# Mutating an antibody Fv against ribosomal protein bL21

The target is bL21, a protein of the bacterial large ribosomal subunit: MEKKAVIKTGGKQYLVEPGALLTIEKLDGSETMEEGGSISFDEVLMVLDGDEPKVGTPTVEGASVSATFLGNGRNKKVETLKYKSKSNYQKRYGHKQPHSKVRIEAIK

The starting binder is an antibody Fv: VH: QITLKESGPTLVKPTQTLTLTCTFSGFSLSTDKAADSWIRQPPGKALEWLALILGSDKALNNPSLKSRLTVTKDTSKNQVVLTMTNMDPVDTATYYCAREGGRYFLAYWGQGTLVTVSS VL: DIQMTQSPSSLSTSVGDRVTITCRASQGIDDFLAWYQQKPGKAPKLLIYEADSLQSGVASRFSGSGSGTDFTFTISSLQPEDVATYFCQQQLSTPWTFGQGTKLEIK

Predicted complex (target, then binder):
């Protein structure tokens, strides 16, 4: 069974495992970060490794999750080509919401 | 310019072990941490992903084949190696190596090598 | 495992026509979807990544759309060199899976 963790970043929590691809809240400073660069998530709320979960209060001491930065983007459903109705859906766009994409490499 | 080339035997007998090598040019595996994959395609059929090796060198294998597959990286030769045990005629396929780019999707592919498994 | 179902399995149409191919995932995959072109005897070529982003060096007549489970690939005006098989692929979770392919021919 692969080790799993819950990380907190950008005010949100994510359950992760090695190899996982995630869309997360945009990482601060990521606009100058190169694709392929290394990231460390140090706010680890839980680690699941075998039968005994480690639960943080609030974080698990010494735990970290490494990841590869894959790039930034925006919500792509925004222009809703709902050409079917051509209504004023554009408000549901809030879609200028920025995000970052990462791949989880390892859970320590 | 990044290029990939598969090499290895083109004919393998049932039960033998297949070893395929992907040789990279245009960059160094020791410094570029993109992930690499092996994919196969039986004649006239869909592509099947076999395995991935991450920048951390952790390998993830297709569960349907996991005990048969080993993927390793040899940075001194700029190579990724697939080993697949207990070959069977149903494993006859073109085998590709591929490397991520363009936001983790497989942007770079080798030309492929056909491996025939037959007595 | 996430299954990818393409439609149609084959298509024959004329130069200049609009071509539409669809791909459906068995569960939500956000925008972790790519489209590839494969010509006989050749490796796949990445055309579209992240569902709707055009890969560098790919002609602008190719496009993609969709998110979640339903995705569409479009060639706005078919050219003779577009004769190929087209595949979608999900990359949300391993094992990564491909659609069965759509063989595109010119009448």
């Amino acid at each position: 069974m692969e080790k799993k963790a819950v990380i907190k970043t950008g005010g949100k929590q994510y359950l992760v495992e090695p190899g996982a691809l995630l869309t997360i809240e945009k990482l601060d400073g990521s606009e100058t970060m190169e694709e392929g660069g290394s990231i460390s998530f140090d706010e680890v709320l839980m680690v699941l490794d075998g039968d005994e979960p480690k639960v943080g209060t609030p974080t698990v001491e010494g735990a970290s999750v490494s990841a590869t930065f894959l790039g930034n983007g925006r919500n792509k459903k925004v222009e809703t080509l709902k050409y079917k109705s051509k209504s004023n859906y554009q408000k549901r766009y809030g879609h200028k919401q920025p995000h970052s994409k990462v791949r989880i490499e390892a859970i320590k | 310019q990044i290029t990939l080339k598969e090499s290895g035997p083109t004919l393998v007998k049932p039960t033998q072990t297949l070893t395929l090598t992907c040789t990279f040019s245009g960059f160094s595996l020791s410094t570029d941490k993109a992930a690499d994959s092996w994919i196969r395609q039986p004649p006239g059929k869909a592509l099947e992903w076999l395995a991935l090796i991450l920048g951390s060198d952790k390998a993830l294998n297709n569960p349907s084949l996991k005990s048969r597959l080993t993927v390793t990286k040899d940075t001194s030769k700029n190579q990724v190696v697939l080993t697949m045990t207990n070959m069977d005629p149903v494993d006859t396929a073109t085998y590709y190596c591929a490397r991520e780019g363009g936001r983790y999707f497989l942007a770079y592919w080798g030309q492929g090598t056909l491996v025939t498994v037959s007595s | 495992d996430i299954q990818m179902t393409q439609s149609p399995s084959s298509l024959s149409t004329s130069v200049g026509d609009r071509v539409t191919i669809t791909c459906r995932a068995s569960q939500g995959i956000d925008d972790f979807l790519a489209w590839y072109q494969q010509k006989p005897g050749k490796a796949p070529k990445l055309l579209i990544y992240e569902a709707d982003s055009l890969q560098s060096g790919v002609a602008s007549r190719f496009s993609g759309s969709g998110s979640g489970t339903d995705f569409t690939f479009t060639i706005s005006s078919l050219q003779p060199e577009d004769v190929a098989t087209y595949f979608c692929q999900q990359q949300l979770s391993t094992p990564w899976t491909f659609g069965q392919g759509t063989k595109l021919e010119i009448k």

Residues are numbered sequentially along each chain, not by an antibody scheme. Every structure here is predicted, and every statement about binding is inferred from those models rather than measured.

The site consists mostly of strands. Target Leu21, Leu22 and Leu70 form a hydrophobic patch, covered by heavy-chain Tyr104 and light-chain Phe32 and Gln91. Beside it, target Lys101 forms salt bridges with light-chain Asp31 and Glu50, and target Arg103 pairs with heavy-chain Glu100. In the target's loops, Glu2 and Glu35 pair with heavy-chain Lys58 and Arg103, respectively. The starting Fv serves as the current lead.

## Design 1: heavy-chain S56K + light-chain F32W

Heavy-chain Ser56 grazes target Glu105, while light-chain Phe32 rests against target Leu21, Leu22 and Lys101. The double mutant ranks far lower than the current lead and is dropped. The calculation cannot place it reliably on the target, so contacts offer no explanation, and neither mutation can be blamed alone.

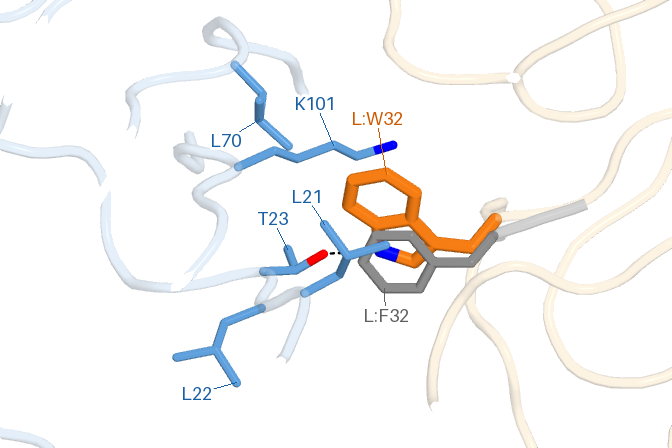
Light-chain F32W is shown with the old side chain in gray, the new one in orange, and target Leu21, Leu22, Thr23, Leu70 and Lys101 in blue. Throughout, dashed lines are the polar contacts of just the one model drawn; the description keeps to bonds found in a majority of the models.

## Design 2: heavy-chain S56N + R103H

Heavy-chain Ser56 lies at the edge of target Glu105. Heavy-chain Arg103 pairs with target Glu35 and hydrogen-bonds to the backbone of target Leu70. Predicted binding is essentially unchanged, and the lead stays.

The histidine holds no steady contact, but the asparagine bonds to the backbone of target Glu105, and light-chain Thr94 bonds to target Glu17. Gains may offset losses, or these polar contacts may be worth little.

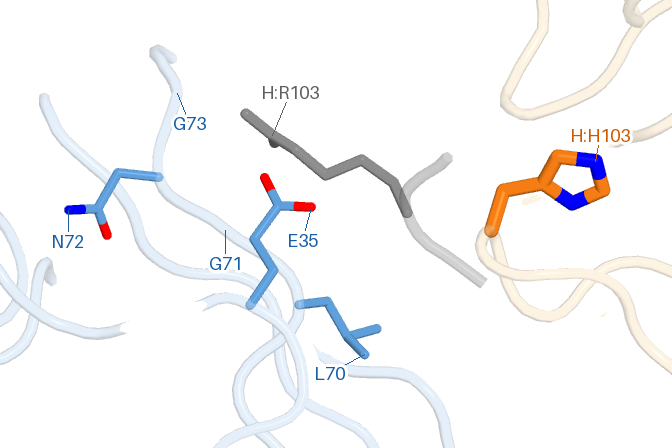
Heavy-chain R103H is shown with target Glu35 and Leu70 through Gly73.

## Design 3: light-chain Q91M

Light-chain Gln91 lies against target Leu21. With methionine there, the design ranks about level with the current lead and is not kept.

Methionine only brushes target Leu21, so its greater hydrophobicity brings no closer fit. Elsewhere, heavy-chain Tyr104 gains a hydrogen bond to target Lys101, and light-chain Asp31 a salt bridge to target Lys76, which may compensate.

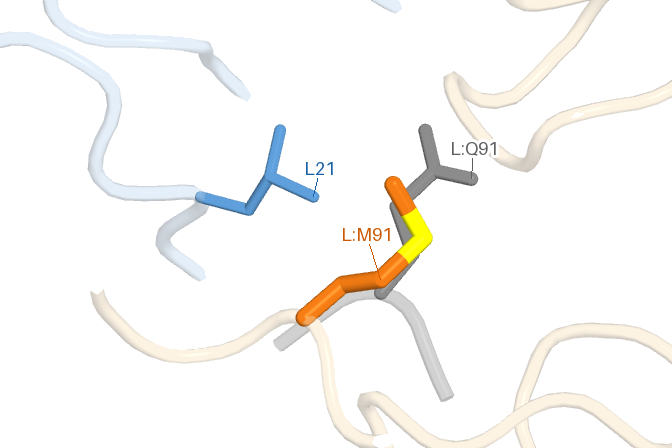
Light-chain Q91M is shown with target Leu21.

## Design 4: light-chain D30G

Light-chain Asp30 hydrogen-bonds to target Thr23. The calculation is roughly indifferent to its replacement, so the lead is retained.

Glycine loses that bond, while heavy-chain Ser56 bonds to the backbone of target Glu105 and light-chain Asp31 meets target Lys76. The lost bond appears dispensable, perhaps because water can satisfy the threonine nearly as well.

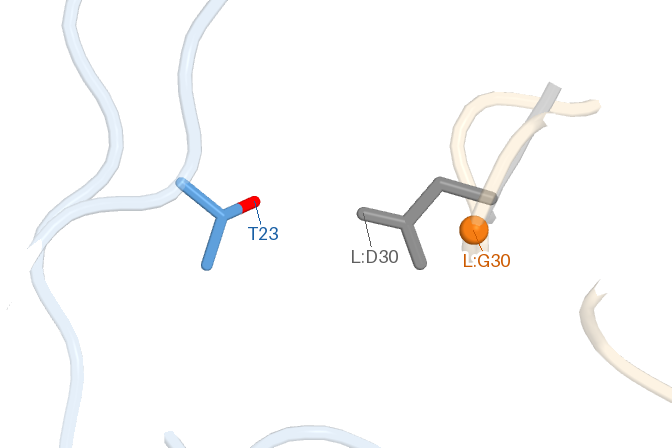
Light-chain D30G is shown with target Thr23.

## Design 5: heavy-chain D36S

Heavy-chain Asp36, in CDR-H1, has no lasting contact with the target. Predicted binding is improved, and this design becomes the current lead.

Serine makes no steady contact either. However, the backbone of heavy-chain Lys33 now bonds to target Arg103, and light-chain Asp31 packs and pairs with target Lys76. The effect is presumably indirect: removing a charge may let the binding loops settle differently.

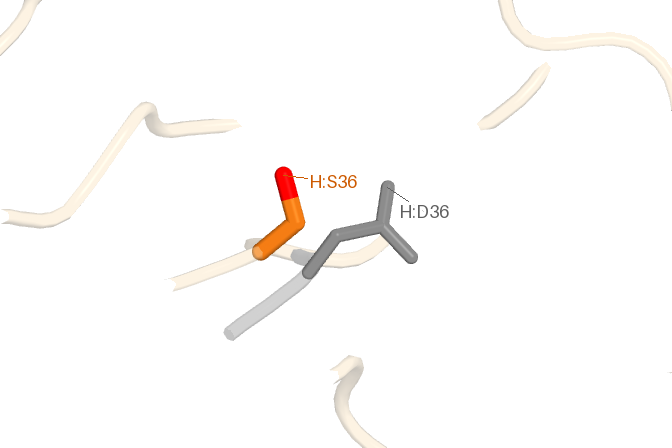
Heavy-chain D36S is shown, with no target residue near enough to draw.

## Design 6: heavy-chain Y104T

Heavy-chain Tyr104, in CDR-H3, covers target Leu21 and Leu70. Threonine is disfavored by the calculation, and tyrosine stays.

The small side chain loses touch with the target, and heavy-chain Arg103 loses its bond to target Leu70. A new bond from the heavy-chain Gly55 backbone to target Glu105 does not make up the difference. Threonine is probably too short to shield the leucines from water.

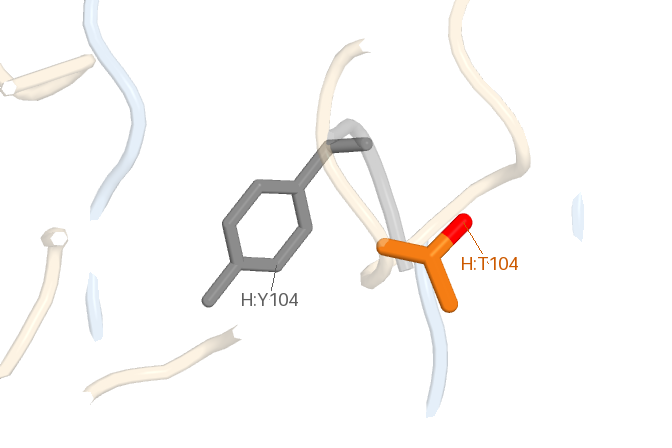
Heavy-chain Y104T is shown with the old binder laid onto the new pose and no target residue within drawing range.

## Design 7: light-chain L92Q

Light-chain Leu92, in CDR-L3, shares a backbone-to-backbone hydrogen bond with target Leu21. The mutant ranks higher and becomes the current lead, carrying heavy-chain D36S with it.

Glutamine keeps that bond and adds one from its side chain to the same residue's backbone. An amide suits an exposed strand backbone, which may explain the gain, even though heavy-chain Lys33 loses its bond to target Arg103 and light-chain Asp31 its packing against target Lys76.

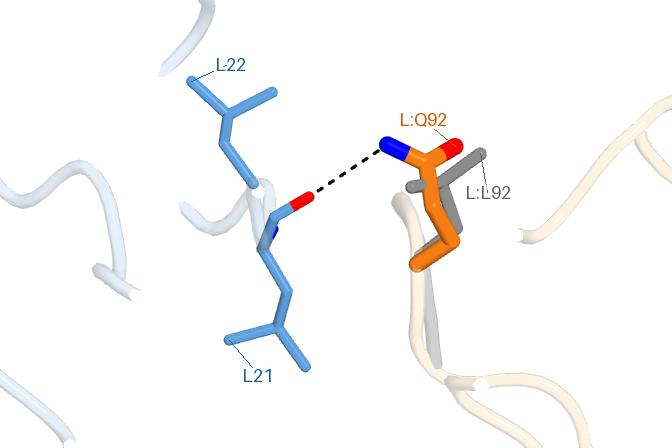
Light-chain L92Q is shown with target Leu21 and Leu22.

## Design 8: light-chain F32N

The ring of light-chain Phe32, in CDR-L1, touches target Leu21, Leu22 and Lys101. With asparagine, predicted binding is weaker, and the mutation is discarded.

Asparagine still meets target Leu21 and hydrogen-bonds to Lys101, but it no longer reaches Leu22. Heavy-chain Arg103 also loses its bond to target Leu70. A small polar group seems a poor substitute for a broad nonpolar face here.

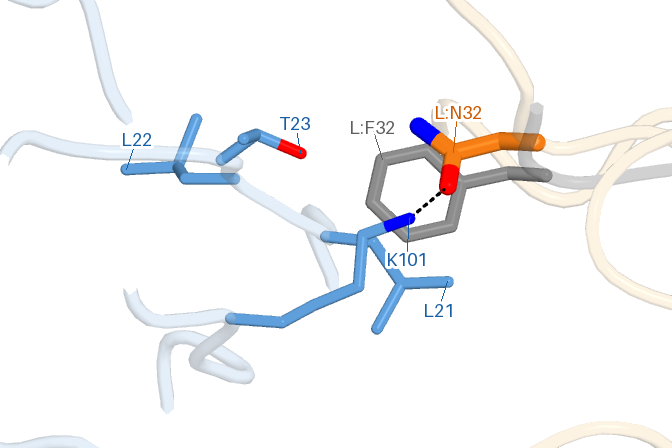
Light-chain F32N is shown with target Leu21, Leu22, Thr23 and Lys101.

## Design 9: heavy-chain G55A + light-chain S93L

Heavy-chain Gly55 and light-chain Ser93 make only glancing contact, with target Glu105 and Glu17 respectively. The pair is favored by the calculation, and both mutations join the current lead.

The new leucine packs against target Glu17 and Ala20, whereas the new alanine has no steady partner. Added nonpolar contact is a plausible cause, but neither mutation is tested alone. Light-chain Gln92 loses its side-chain bond to target Leu21, so that bond is apparently not essential.

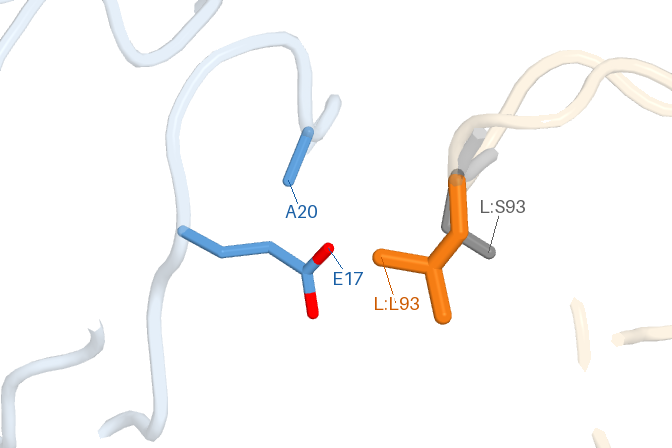
Light-chain S93L is shown with target Glu17 and Ala20.

## Design 10: heavy-chain F105H

Heavy-chain Phe105 follows Tyr104 in CDR-H3 but does not steadily touch the target. Predicted binding is about the same, and the lead stands. Histidine likewise finds no partner, and light-chain Gln91 loses its packing against target Leu21 at no evident cost.

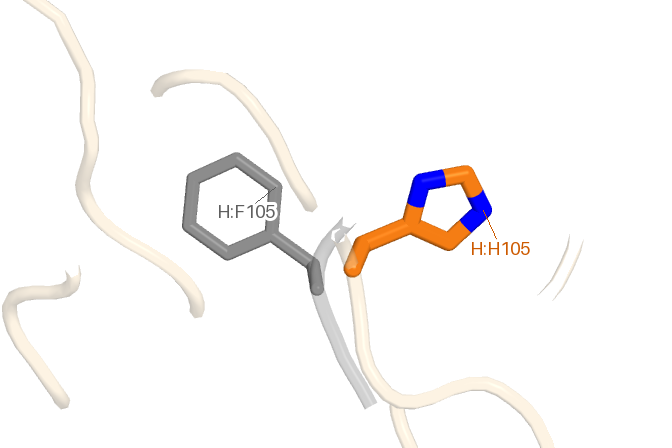
Heavy-chain F105H is shown, with no target residue close enough to appear.

## Design 11: heavy-chain L60R

Heavy-chain Leu60, in CDR-H2, sits against target Pro18. Predicted binding is reduced by the mutation, so leucine is kept.

Arginine touches target Glu2 and Pro18, forming a salt bridge with the first and bonding to the backbone of the second. The heavy-chain Ala55 backbone also bonds to target Glu105. These gains do not explain the result. Possibly, desolvating and ordering a long charged side chain costs more than they return.

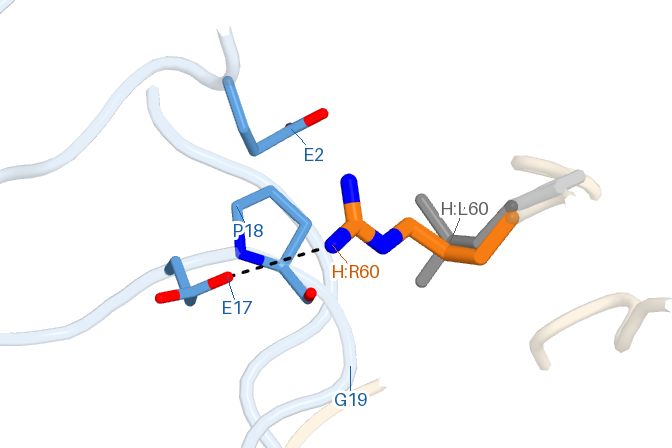
Heavy-chain L60R is shown with target Glu2, Glu17, Pro18 and Gly19.

## Design 12: heavy-chain D32S

Heavy-chain Asp32, in CDR-H1, has no consistent target partner. The design ranks alongside the current lead and is not adopted.

Serine has no partner either, although light-chain Asp31 and the Glu50 backbone gain contacts with target Lys76. The same substitution helps at heavy-chain position 36, suggesting that location matters more than net charge.

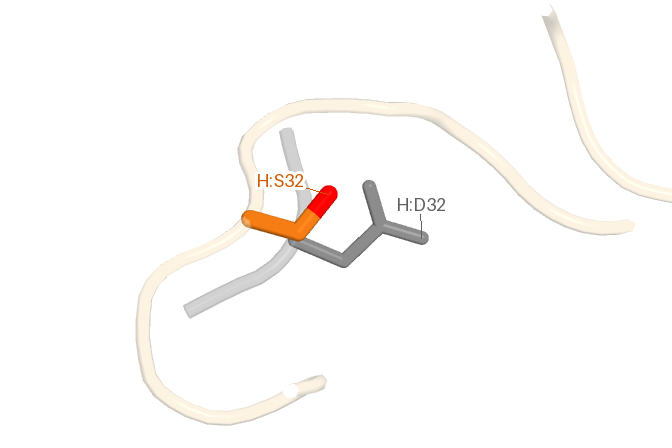
Heavy-chain D32S is shown, with no target residue near enough to draw.

## Design 13: light-chain F32W + D52Q

Light-chain Phe32 contacts target Leu21, Leu22 and Lys101, while light-chain Asp52 makes no steady contact. This combination ranks lower and is set aside.

Tryptophan keeps the partners of phenylalanine, and glutamine gains none, but heavy-chain Tyr104 loses its packing against target Leu21. The larger ring may crowd the tyrosine, although D52Q could also contribute.

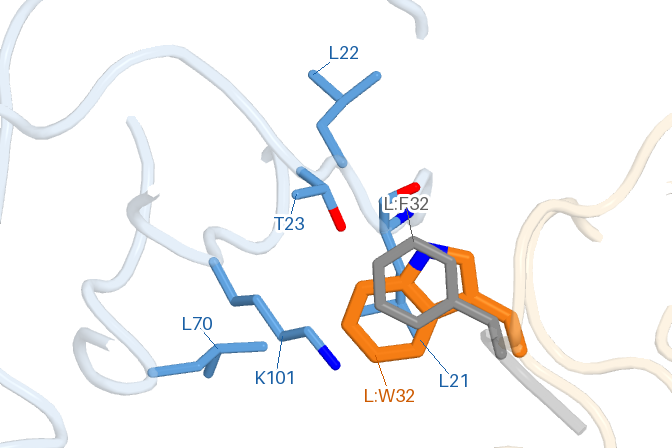
Light-chain F32W is shown with target Leu21, Leu22, Thr23, Leu70 and Lys101.

## Design 14: heavy-chain A59G

Heavy-chain Ala59, in CDR-H2, does not engage the target. Removing its methyl group leaves predicted binding effectively unchanged, and the lead remains. Glycine makes no steady contact, and a new bond between the heavy-chain Ala55 backbone and target Glu105 brings no clear benefit.

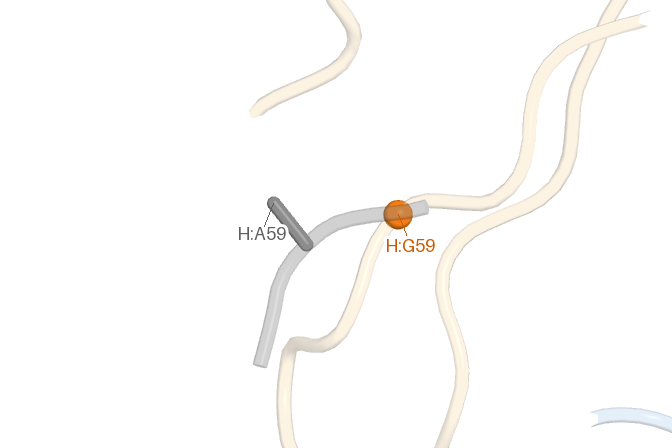
Heavy-chain A59G is shown, with no target residue within drawing range.

## Design 15: heavy-chain K58L + G102S

In the current lead, heavy-chain Lys58 rests on target Pro18, and heavy-chain Gly102 skims target Glu35. The calculation neither favors nor disfavors the pair, which is not carried forward.

Leucine only brushes target Pro18 and Glu105, and serine remains at the fringe of target Glu35. Both positions appear peripheral, though opposing effects could cancel.

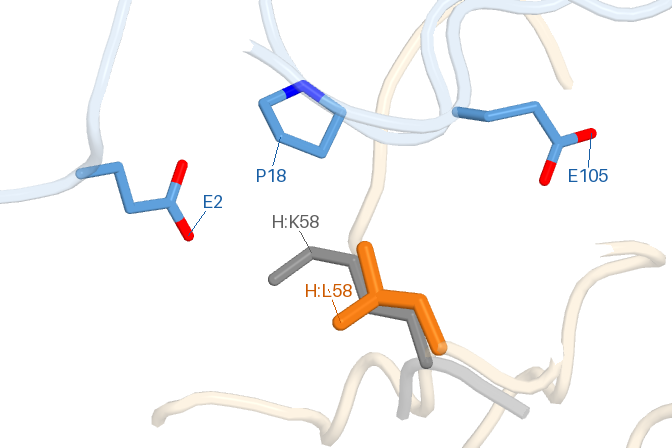
Heavy-chain K58L is shown with target Glu2, Pro18 and Glu105.

## Design 16: heavy-chain G102N + light-chain F32W

Heavy-chain Gly102 lightly touches target Glu35, and light-chain Phe32 covers target Leu21, Leu22 and Lys101. Predicted binding is weaker, so the lead holds.

Asparagine has no steady contact. Tryptophan packs against target Leu21 and Lys101 and bonds to the Leu21 backbone, but leaves Leu22. As in design 13, heavy-chain Tyr104 loses target Leu21. The repetition supports crowding as a cause, although F32W is never tested alone.

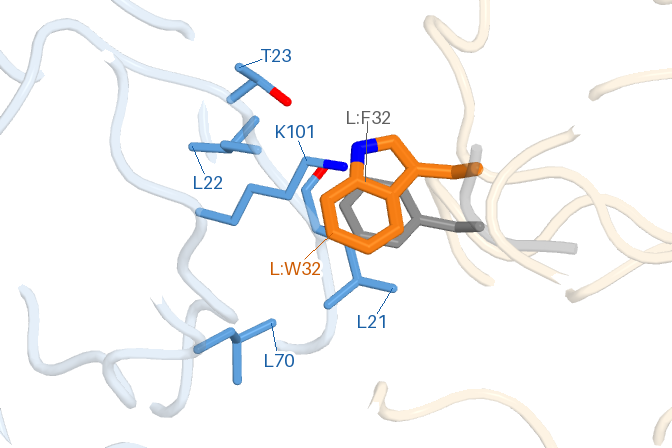
Light-chain F32W is shown among target Leu21, Leu22, Thr23, Leu70 and Lys101.

## The final design: heavy-chain D36S + G55A and light-chain L92Q + S93L

Design 9 is the best overall. It ranks far higher than the starting Fv, and its interface is predicted with confidence.

Its sequence is: VH: QITLKESGPTLVKPTQTLTLTCTFSGFSLSTDKAASSWIRQPPGKALEWLALILASDKALNNPSLKSRLTVTKDTSKNQVVLTMTNMDPVDTATYYCAREGGRYFLAYWGQGTLVTVSS VL: DIQMTQSPSSLSTSVGDRVTITCRASQGIDDFLAWYQQKPGKAPKLLIYEADSLQSGVASRFSGSGSGTDFTFTISSLQPEDVATYFCQQQQLTPWTFGQGTKLEIK

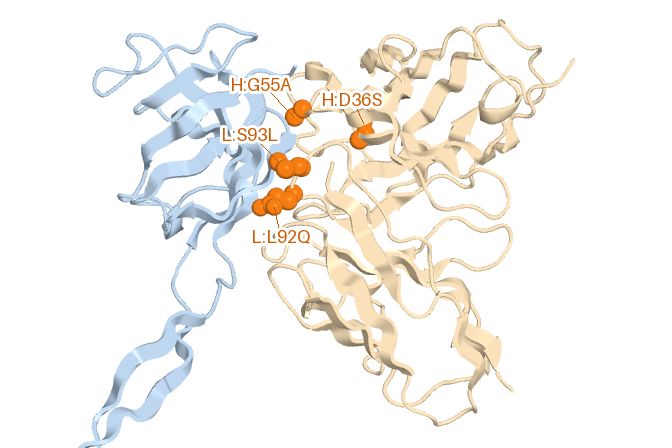
The final complex is shown with the target in pale blue, the binder in pale orange, and the side chains that differ from the start as orange spheres.

## What this target wants from a binder

The predictions favor aromatic cover over target Leu21, Leu22 and Leu70, supplied by heavy-chain Tyr104 and light-chain Phe32. Next to them, they favor glutamine at light-chain position 92, where the backbone bonds to target Leu21. Leucine at light-chain position 93 extends the packing to target Glu17 and Ala20, and is favored together with heavy-chain Ala55. Outside direct contact, serine is preferred to aspartate at heavy-chain position 36.

In the final model, acidic side chains meet the target's basic ones: light-chain Asp31 and Glu50 pair with target Lys101, and heavy-chain Glu100 with target Arg103, against which heavy-chain Leu54 also packs. These binder positions are never mutated, so their importance is inferred from structure alone.

The predictions argue against shrinking either aromatic to a small polar residue, and against replacing heavy-chain Leu60 with arginine beside target Pro18. Every design with tryptophan at light-chain position 32 also ranks lower. Overall, they favor well-fitted nonpolar packing more consistently than extra hydrogen bonds or salt bridges at the rim.